Researcher: How does this 88-residue minibinder sit on its target, bacterial xanthine phosphoribosyltransferase?

Target: MKLLKDKILSAGNLIGKDVIKVDNFLNHQIDIELFNEMGKEFQKRFKNKEINKILTVEASGIGIACIVAQYFNNCPVVFAKKHEAVNMDMDTYESEVYSFTKKKSYKVRVSKKFINEGDKILIIDDFLANGQAVLGLANIVKQGSGEIAGVGIAIEKSFQEGRKKIEDIGIQVESLARIKGFENNTIIFHE

Starting design: MTAFDYLEEKLGMTKDEIEELYELAQEEGSAEFYEMFSRVVEKLSEEELEEAIDFFYGAANATDDHEDMEFLYGLIEVSEEELERKQQ

Folding the sequences together gives this model.
């Protein structure tokens, strides 16, 4: 998606040589006009899929998911919690997600009442790198007997294994900006 | 090797210091994060610091977790600033 790539280049902050920070428009300050165009693009890419629910993880995925849902018939949005909440139902689907940063697993949780047979779920997230969060969400959908229609990602780091892991279990991945790498103090996108 | 392992084994931080640093990274513009980690990296040689920065780039690009990203971005920012200082 050209508009997103252009936004990354114009408003993203390259930290050192090999890291891009997108807090100006995606995950701290939100560019609503951009998110609406992202929703339209996901609608096009998943036009042949029946989708009746969006699943994401807190916190950064919620804003994207809510705007994208408008392009899928205002379907409900469910988010998995990463941290135990005082008011959360005790009856949850859970999945462990490994952090290669902390050498620890954390749990993602969704109340069982929100994932059901007949659900046709689009998983939405802001970044895809190693794929552990998305695979955790996919496991939750499976536990609830839902169907995974696909995975929609704003920014993919395609030199990481996340896409391959998700595609190997038969799930369509659509990423609006695919970073191939970094060269000469610039970001190299997939075409 | 995880970033927590690297900080402990290569940079000599204690587990308690690493956990504190991680929590500080979740606060916007934490001067305490900057001050705490600056004291760690200022002790490194230029070569050791370049090696650490390369490791942090790899770790930052591998994670999908937003809290881990904030932590690793903070480590990179402080380290790059110190590297510039050492090269002057």
């Amino acid at each position: 998606m050209k508009l997103l790539k252009d936004k990354i280049l114009s408003a993203g902050n390259l930290i050192g040589k090999d890291v891009i920070k997108v807090d100006n428009f995606l995950n701290h300050q939100i560019d609503i006009e951009l998110f609406n165009e992202m929703g339209k693009e996901f609608q096009k890419r998943f036009k042949n899929k029946e989708i009746n629910k969006i699943l994401t993880v807190e916190a950064s995925g919620i804003g994207i998911a809510c705007i994208v849902a408008q392009y899928f018939n205002n379907c409900p949005v469910v988010f998995a919690k990463k941290h135990e909440a005082v008011n959360m139902d005790m009856d949850t689907y859970e999945s462990e997600v490994y952090s290669f940063t902390k050498k620890k697993s954390y749990k993602v949780r969704v109340s069982k009442k929100f994932i059901n047979e007949g659900d046709k779920i689009l998983i939405i997230d802001d970044f895809l790198a190693n794929g552990q969060a998305v695979l955790g969400l996919a496991n939750i959908v499976k536990q609830g007997s839902g169907e995974i229609a696909g995975v929609g990602i704003a920014i993919e780091k395609s030199f990481q294994e996340g896409r391959k892991k998700i595609e190997d279990i038969g799930i369509q991945v659509e990423s609006l900006a695919r970073i191939k790498g970094f060269e000469n103090n610039t970001i190299i996108f997939h075409e | 090797m995880t970033a927590f392992d690297y900080l402990e084994e290569k940079l000599g931080m204690t587990k308690d210091e690493i956990e504190e640093l991680y929590e500080l990274a979740q606060e916007e513009g934490s001067a305490e994060f900057y001050e705490m980690f600056s004291r760690v990296v200022e002790k490194l040689s230029e070569e050791e610091l370049e090696e650490a920065i390369d490791f942090f780039y790899g770790a930052a690009n591998a994670t999908d977790d937003h809290e881990d990203m904030e932590f690793l971005y903070g480590l990179i920012e402080v380290s790059e600033e110190e590297l510039e200082r050492k090269q002057q």

Modeller: The structures and all shifts in binding are predictions, not measurements. The binder's N-terminus and Asp68 hold the target loop around Thr101. Binder Asn61, Ala62 and Asp64 hydrogen-bond to target backbone, while helix 5 lays Met69 against target Phe127, and Tyr73 and Ile76 against target Ile15.

Researcher: What does the binder mutation T63M do?

Modeller: It underperforms the start by a wide margin in silico. Loop residue Thr63 only grazes the target. Methionine reaches target Phe100, but binder Asn61 loses target Lys157, suggesting that the bulk displaces its neighbours.

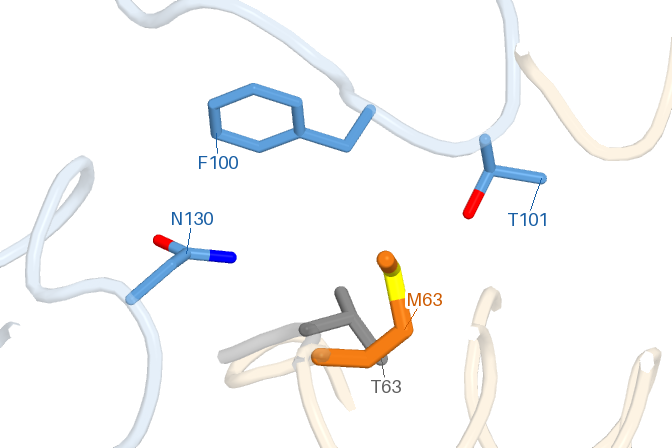
T63M beside target Phe100, Thr101 and Asn130, with the old side chain gray, the new one orange and target residues blue. Here and below, any dashes link polar atoms that lie close in one sampled model; the text counts only contacts that most of the models share.

Researcher: And E28Y?

Modeller: This candidate ties with the incumbent. The loop residue trades a hydrogen bond to target His28 for packing against it, apparently an even exchange.

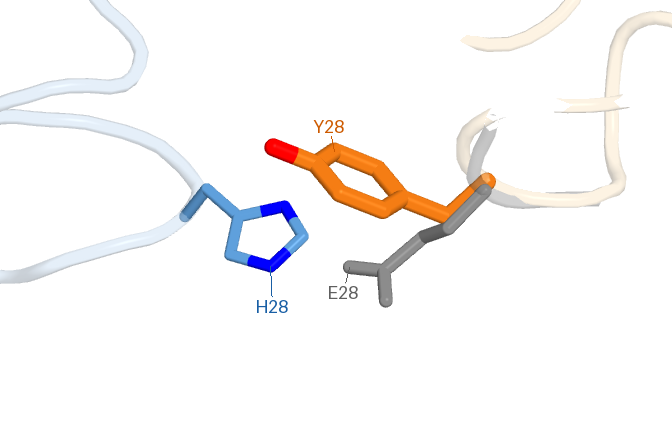
E28Y beside target His28.

Researcher: What about F4W+A62E+D68S?

Modeller: In silico, it badly underperforms. Binder Trp4 keeps the old contacts and Glu62 adds packing on target Phe100, but Ser68 loses aspartate's hydrogen bond to target Ser99. That loss may matter, though no single mutation can be blamed.

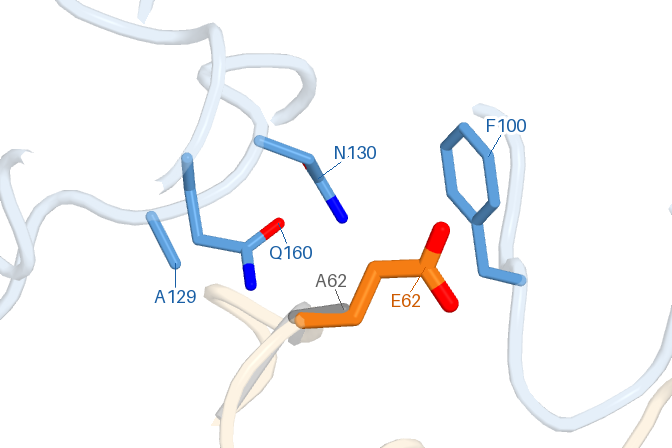
A62E among target Phe100, Ala129, Asn130 and Gln160.

Researcher: How does M69V fare?

Modeller: It underperforms heavily in silico. Methionine reaches from helix 5 to target Phe127, whereas valine finds no lasting partner. It is probably too short to meet the ring.

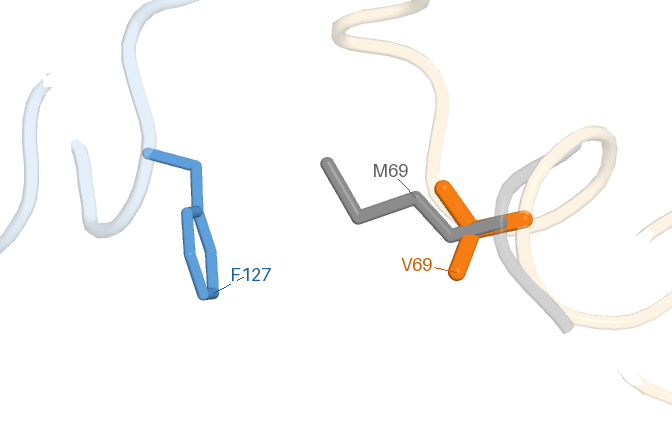
M69V beside target Phe127.

Researcher: And N61W+D64T+E77Y?

Modeller: This candidate greatly underperforms in silico. Its placement is too uncertain to describe new contacts. Binder Glu77 was marginal, but Asn61 bonded to target Asp18, Lys157 and Gln160, and Asp64 to the target backbone from Ala129 to Gln132. Disrupting those networks is a plausible cause.

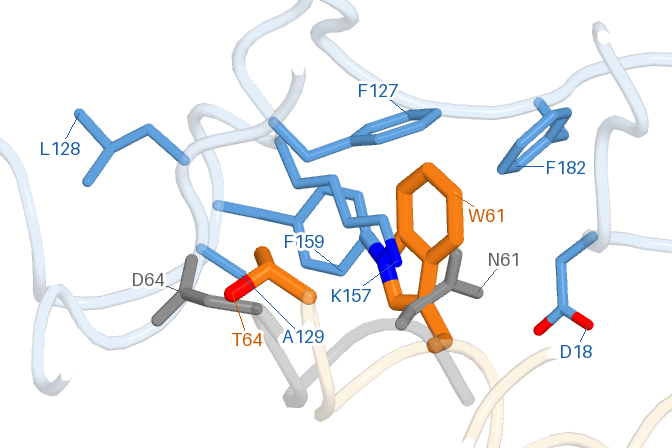
N61W+D64T near target Asp18, Phe127, Ala129, Lys157 and Phe159.

Researcher: What happens with F71R?

Modeller: It outperforms the start in silico and becomes the incumbent. In helix 5, arginine keeps phenylalanine's packing on target Thr101 and adds a hydrogen bond to it, perhaps outweighing repulsion from nearby target Lys102.

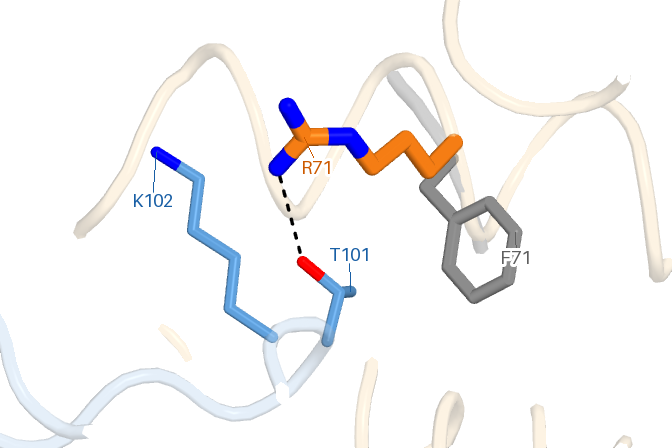
F71R beside target Thr101 and Lys102.

Researcher: And Y57S?

Modeller: It outperforms the incumbent in silico and is carried forward. Tyrosine in helix 4 bonded to the backbone of target Lys17 and lay against Asp18 and Val19; serine hardly reaches that stretch. Binder Ala60 now meets target Val19, so less bulk may let the helix settle closer.

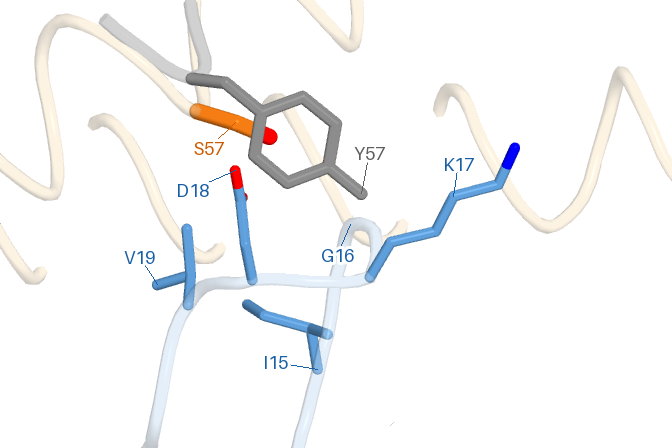
Y57S along target Ile15 to Val19.

Researcher: What does A59S do?

Modeller: The prediction is essentially unchanged. Either small side chain rests on target Phe100 from helix 4, and the hydroxyl gains no bond to the target.

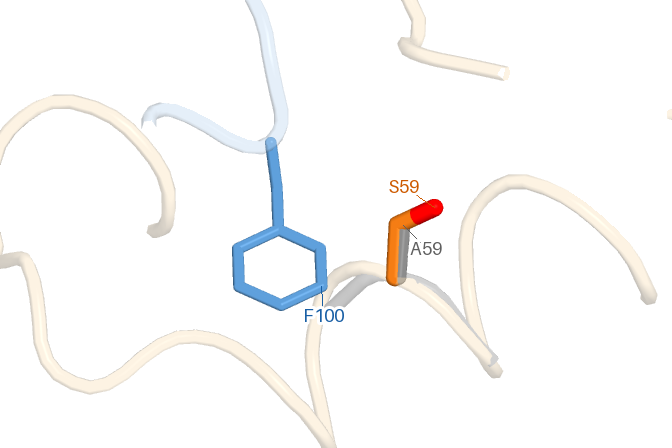
A59S beside target Phe100.

Researcher: How about A62T+D68L+M69V?

Modeller: It underperforms sharply in silico. Binder Thr62 loses packing on target Phe100, Leu68 cannot reproduce aspartate's hydrogen bonds to target Ser99, Phe100 and Thr101, and Val69 again leaves target Phe127. M69V was costly alone, but the shares here cannot be separated.

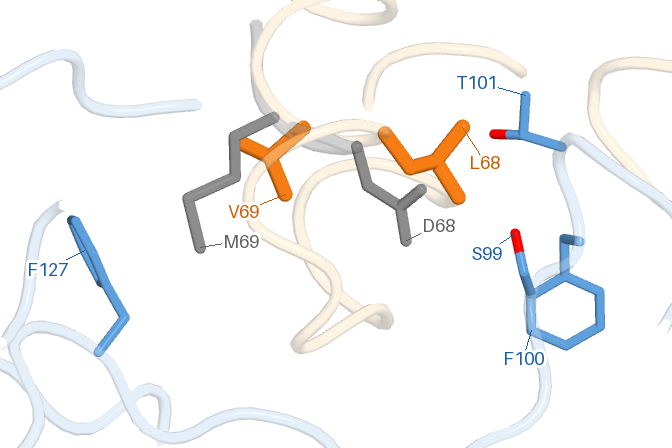
D68L+M69V with target Ser99, Phe100, Thr101 and Phe127.

Researcher: And A3L?

Modeller: In silico, it underperforms. Leucine in helix 1 keeps alanine's contacts with target Phe100 and Thr101, but binder Phe4 loses its backbone bond to Thr101 and its packing on target Lys102. The larger residue may nudge the helix away.

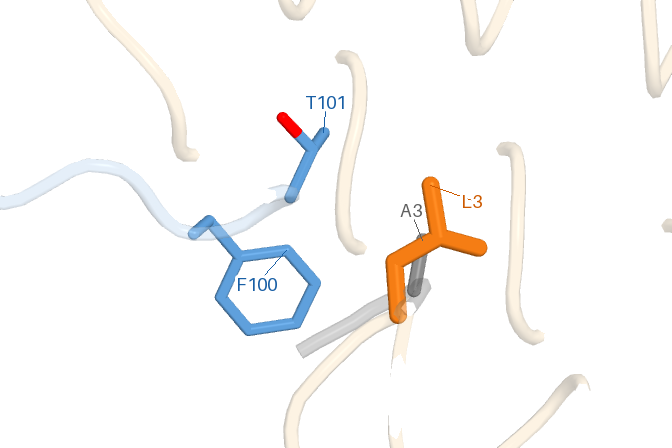
A3L beside target Phe100 and Thr101.

Researcher: What about D64E?

Modeller: It performs on a par with the incumbent, so Asp64 stays. Glutamate preserves this loop residue's hydrogen bonds to the target backbone from Ala129 to Gln132 and adds one to Ala133. The site seems to accept either length of acid.

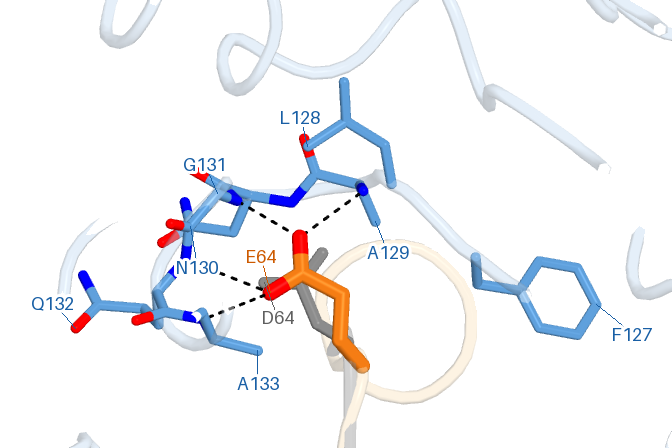
D64E along target Phe127 to Ala133.

Researcher: And D64N?

Modeller: That one underperforms in silico. Asparagine gives up those bonds and turns to target Asp125 and Phe127. A run of backbone NH groups can cradle an anion, which would explain why both acids suit the site better than a neutral amide.

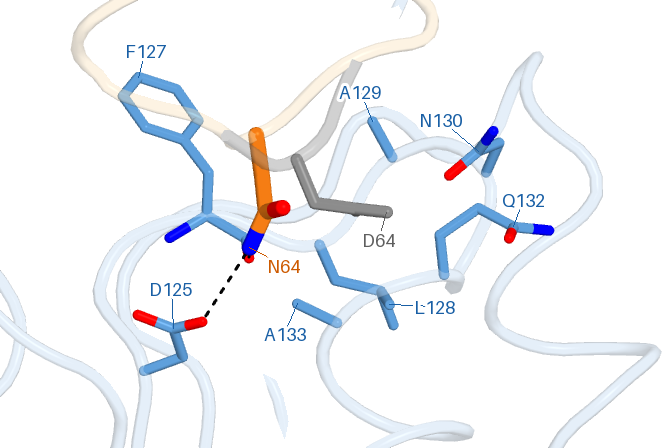
D64N near target Asp125, Phe127, Ala129 and Asn130.

Researcher: How does L72F fare?

Modeller: It underperforms the incumbent in silico. Leucine in helix 5 touches target Thr101; phenylalanine also reaches Phe100, but binder Ala3 loses its backbone bond there, and binder Glu8 its salt bridge to target Lys103. The ring may crowd helix 1 off this loop.

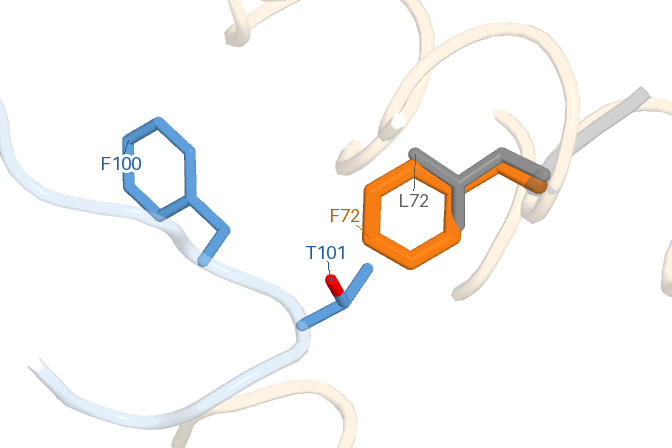
L72F beside target Phe100 and Thr101.

Researcher: What about T2A+A62H+R71F?

Modeller: In silico, this candidate outperforms the incumbent and replaces it. In helix 4, His62 keeps alanine's backbone bonds to target Asn130, adds packing on Asn130, Gln160 and Glu161, and hydrogen-bonds to Glu161. Binder Ala2 exchanges threonine's contacts with target Phe100 to Lys102 for packing on Lys103, while the restored Phe71 only brushes target Thr101. Histidine's contacts are suggestive, but no candidate isolates their effect.

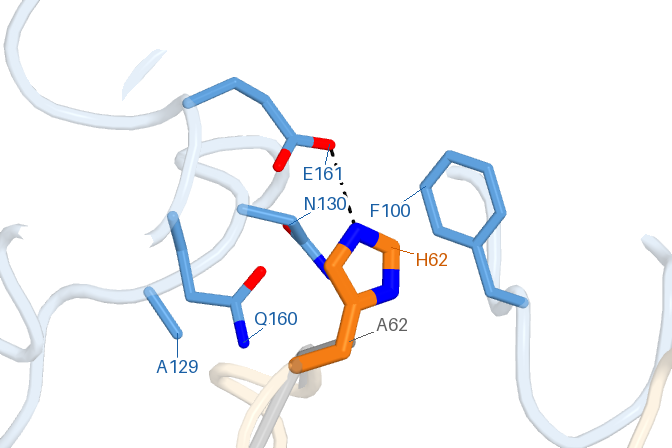
A62H among target Phe100, Asn130, Gln160 and Glu161.

Researcher: And I76M?

Modeller: It comes out about level. Methionine in helix 5 keeps isoleucine's contact with target Ile15 and extends to Val19, without a predicted benefit.

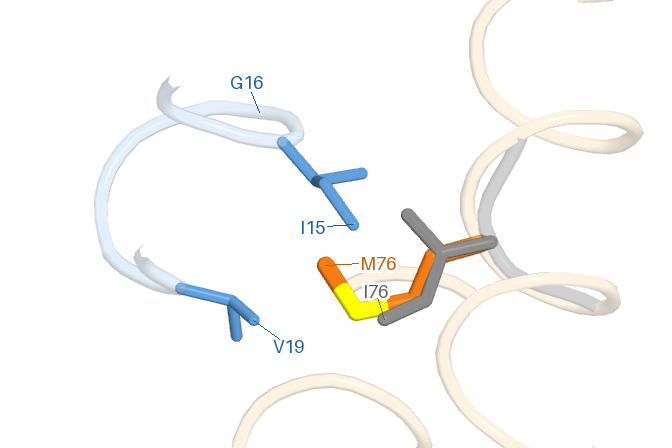
I76M near target Ile15, Gly16 and Val19.

Researcher: What does E28D do?

Modeller: It matches the incumbent in silico. Glutamate leans on target His28 and the shorter aspartate scarcely reaches it. With tyrosine also making no difference, this contact probably contributes little.

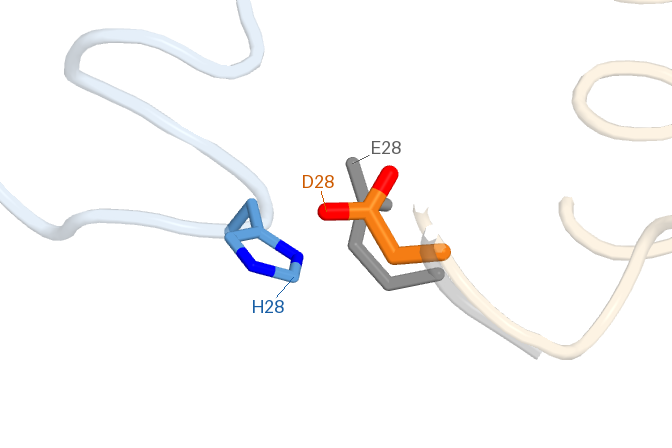
E28D beside target His28.

Researcher: Which design is best overall?

Modeller: The one carrying T2A+Y57S+A62H, with position 71 back to phenylalanine. It far outperforms the start in silico, and its interface is confidently predicted.

Its sequence: MAAFDYLEEKLGMTKDEIEELYELAQEEGSAEFYEMFSRVVEKLSEEELEEAIDFFSGAANHTDDHEDMEFLYGLIEVSEEELERKQQ

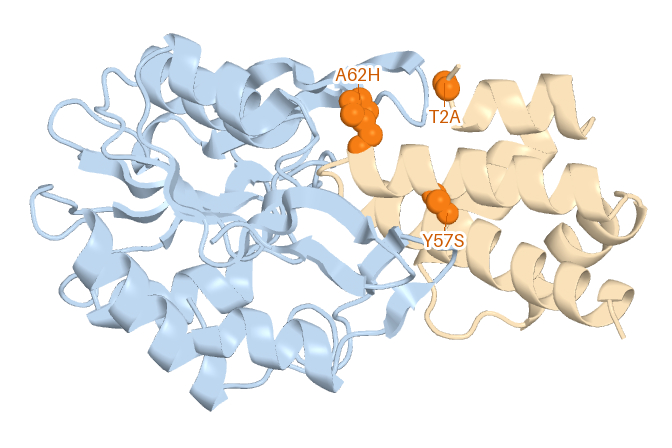
The final complex, with the target pale blue, the binder pale orange and the side chains of T2A+Y57S+A62H as orange spheres.

Researcher: What does this target want from a binder?

Modeller: The predictions favor an acid at binder position 64, facing the target backbone from Ala129 to Gln132, and a long hydrophobic residue such as methionine at 69, reaching target Phe127. They also favor hydrogen-bonding side chains at binder 61, 62 and 68: asparagine toward target Lys157, histidine toward Glu161, and aspartate toward Ser99 and Thr101, although that evidence comes from combined mutations.

On the binder, serine is preferred to tyrosine at 57, and positions 28, 59 and 76 tolerate the mutations tried. Arginine at 71 helps as a single mutation, but the best design does without it. The predictions argue against shortening 69, removing the charge at 64, or adding bulk at 3, 63 or 72, where larger side chains beside target Phe100 and Thr101 appear to cost hydrogen bonds elsewhere.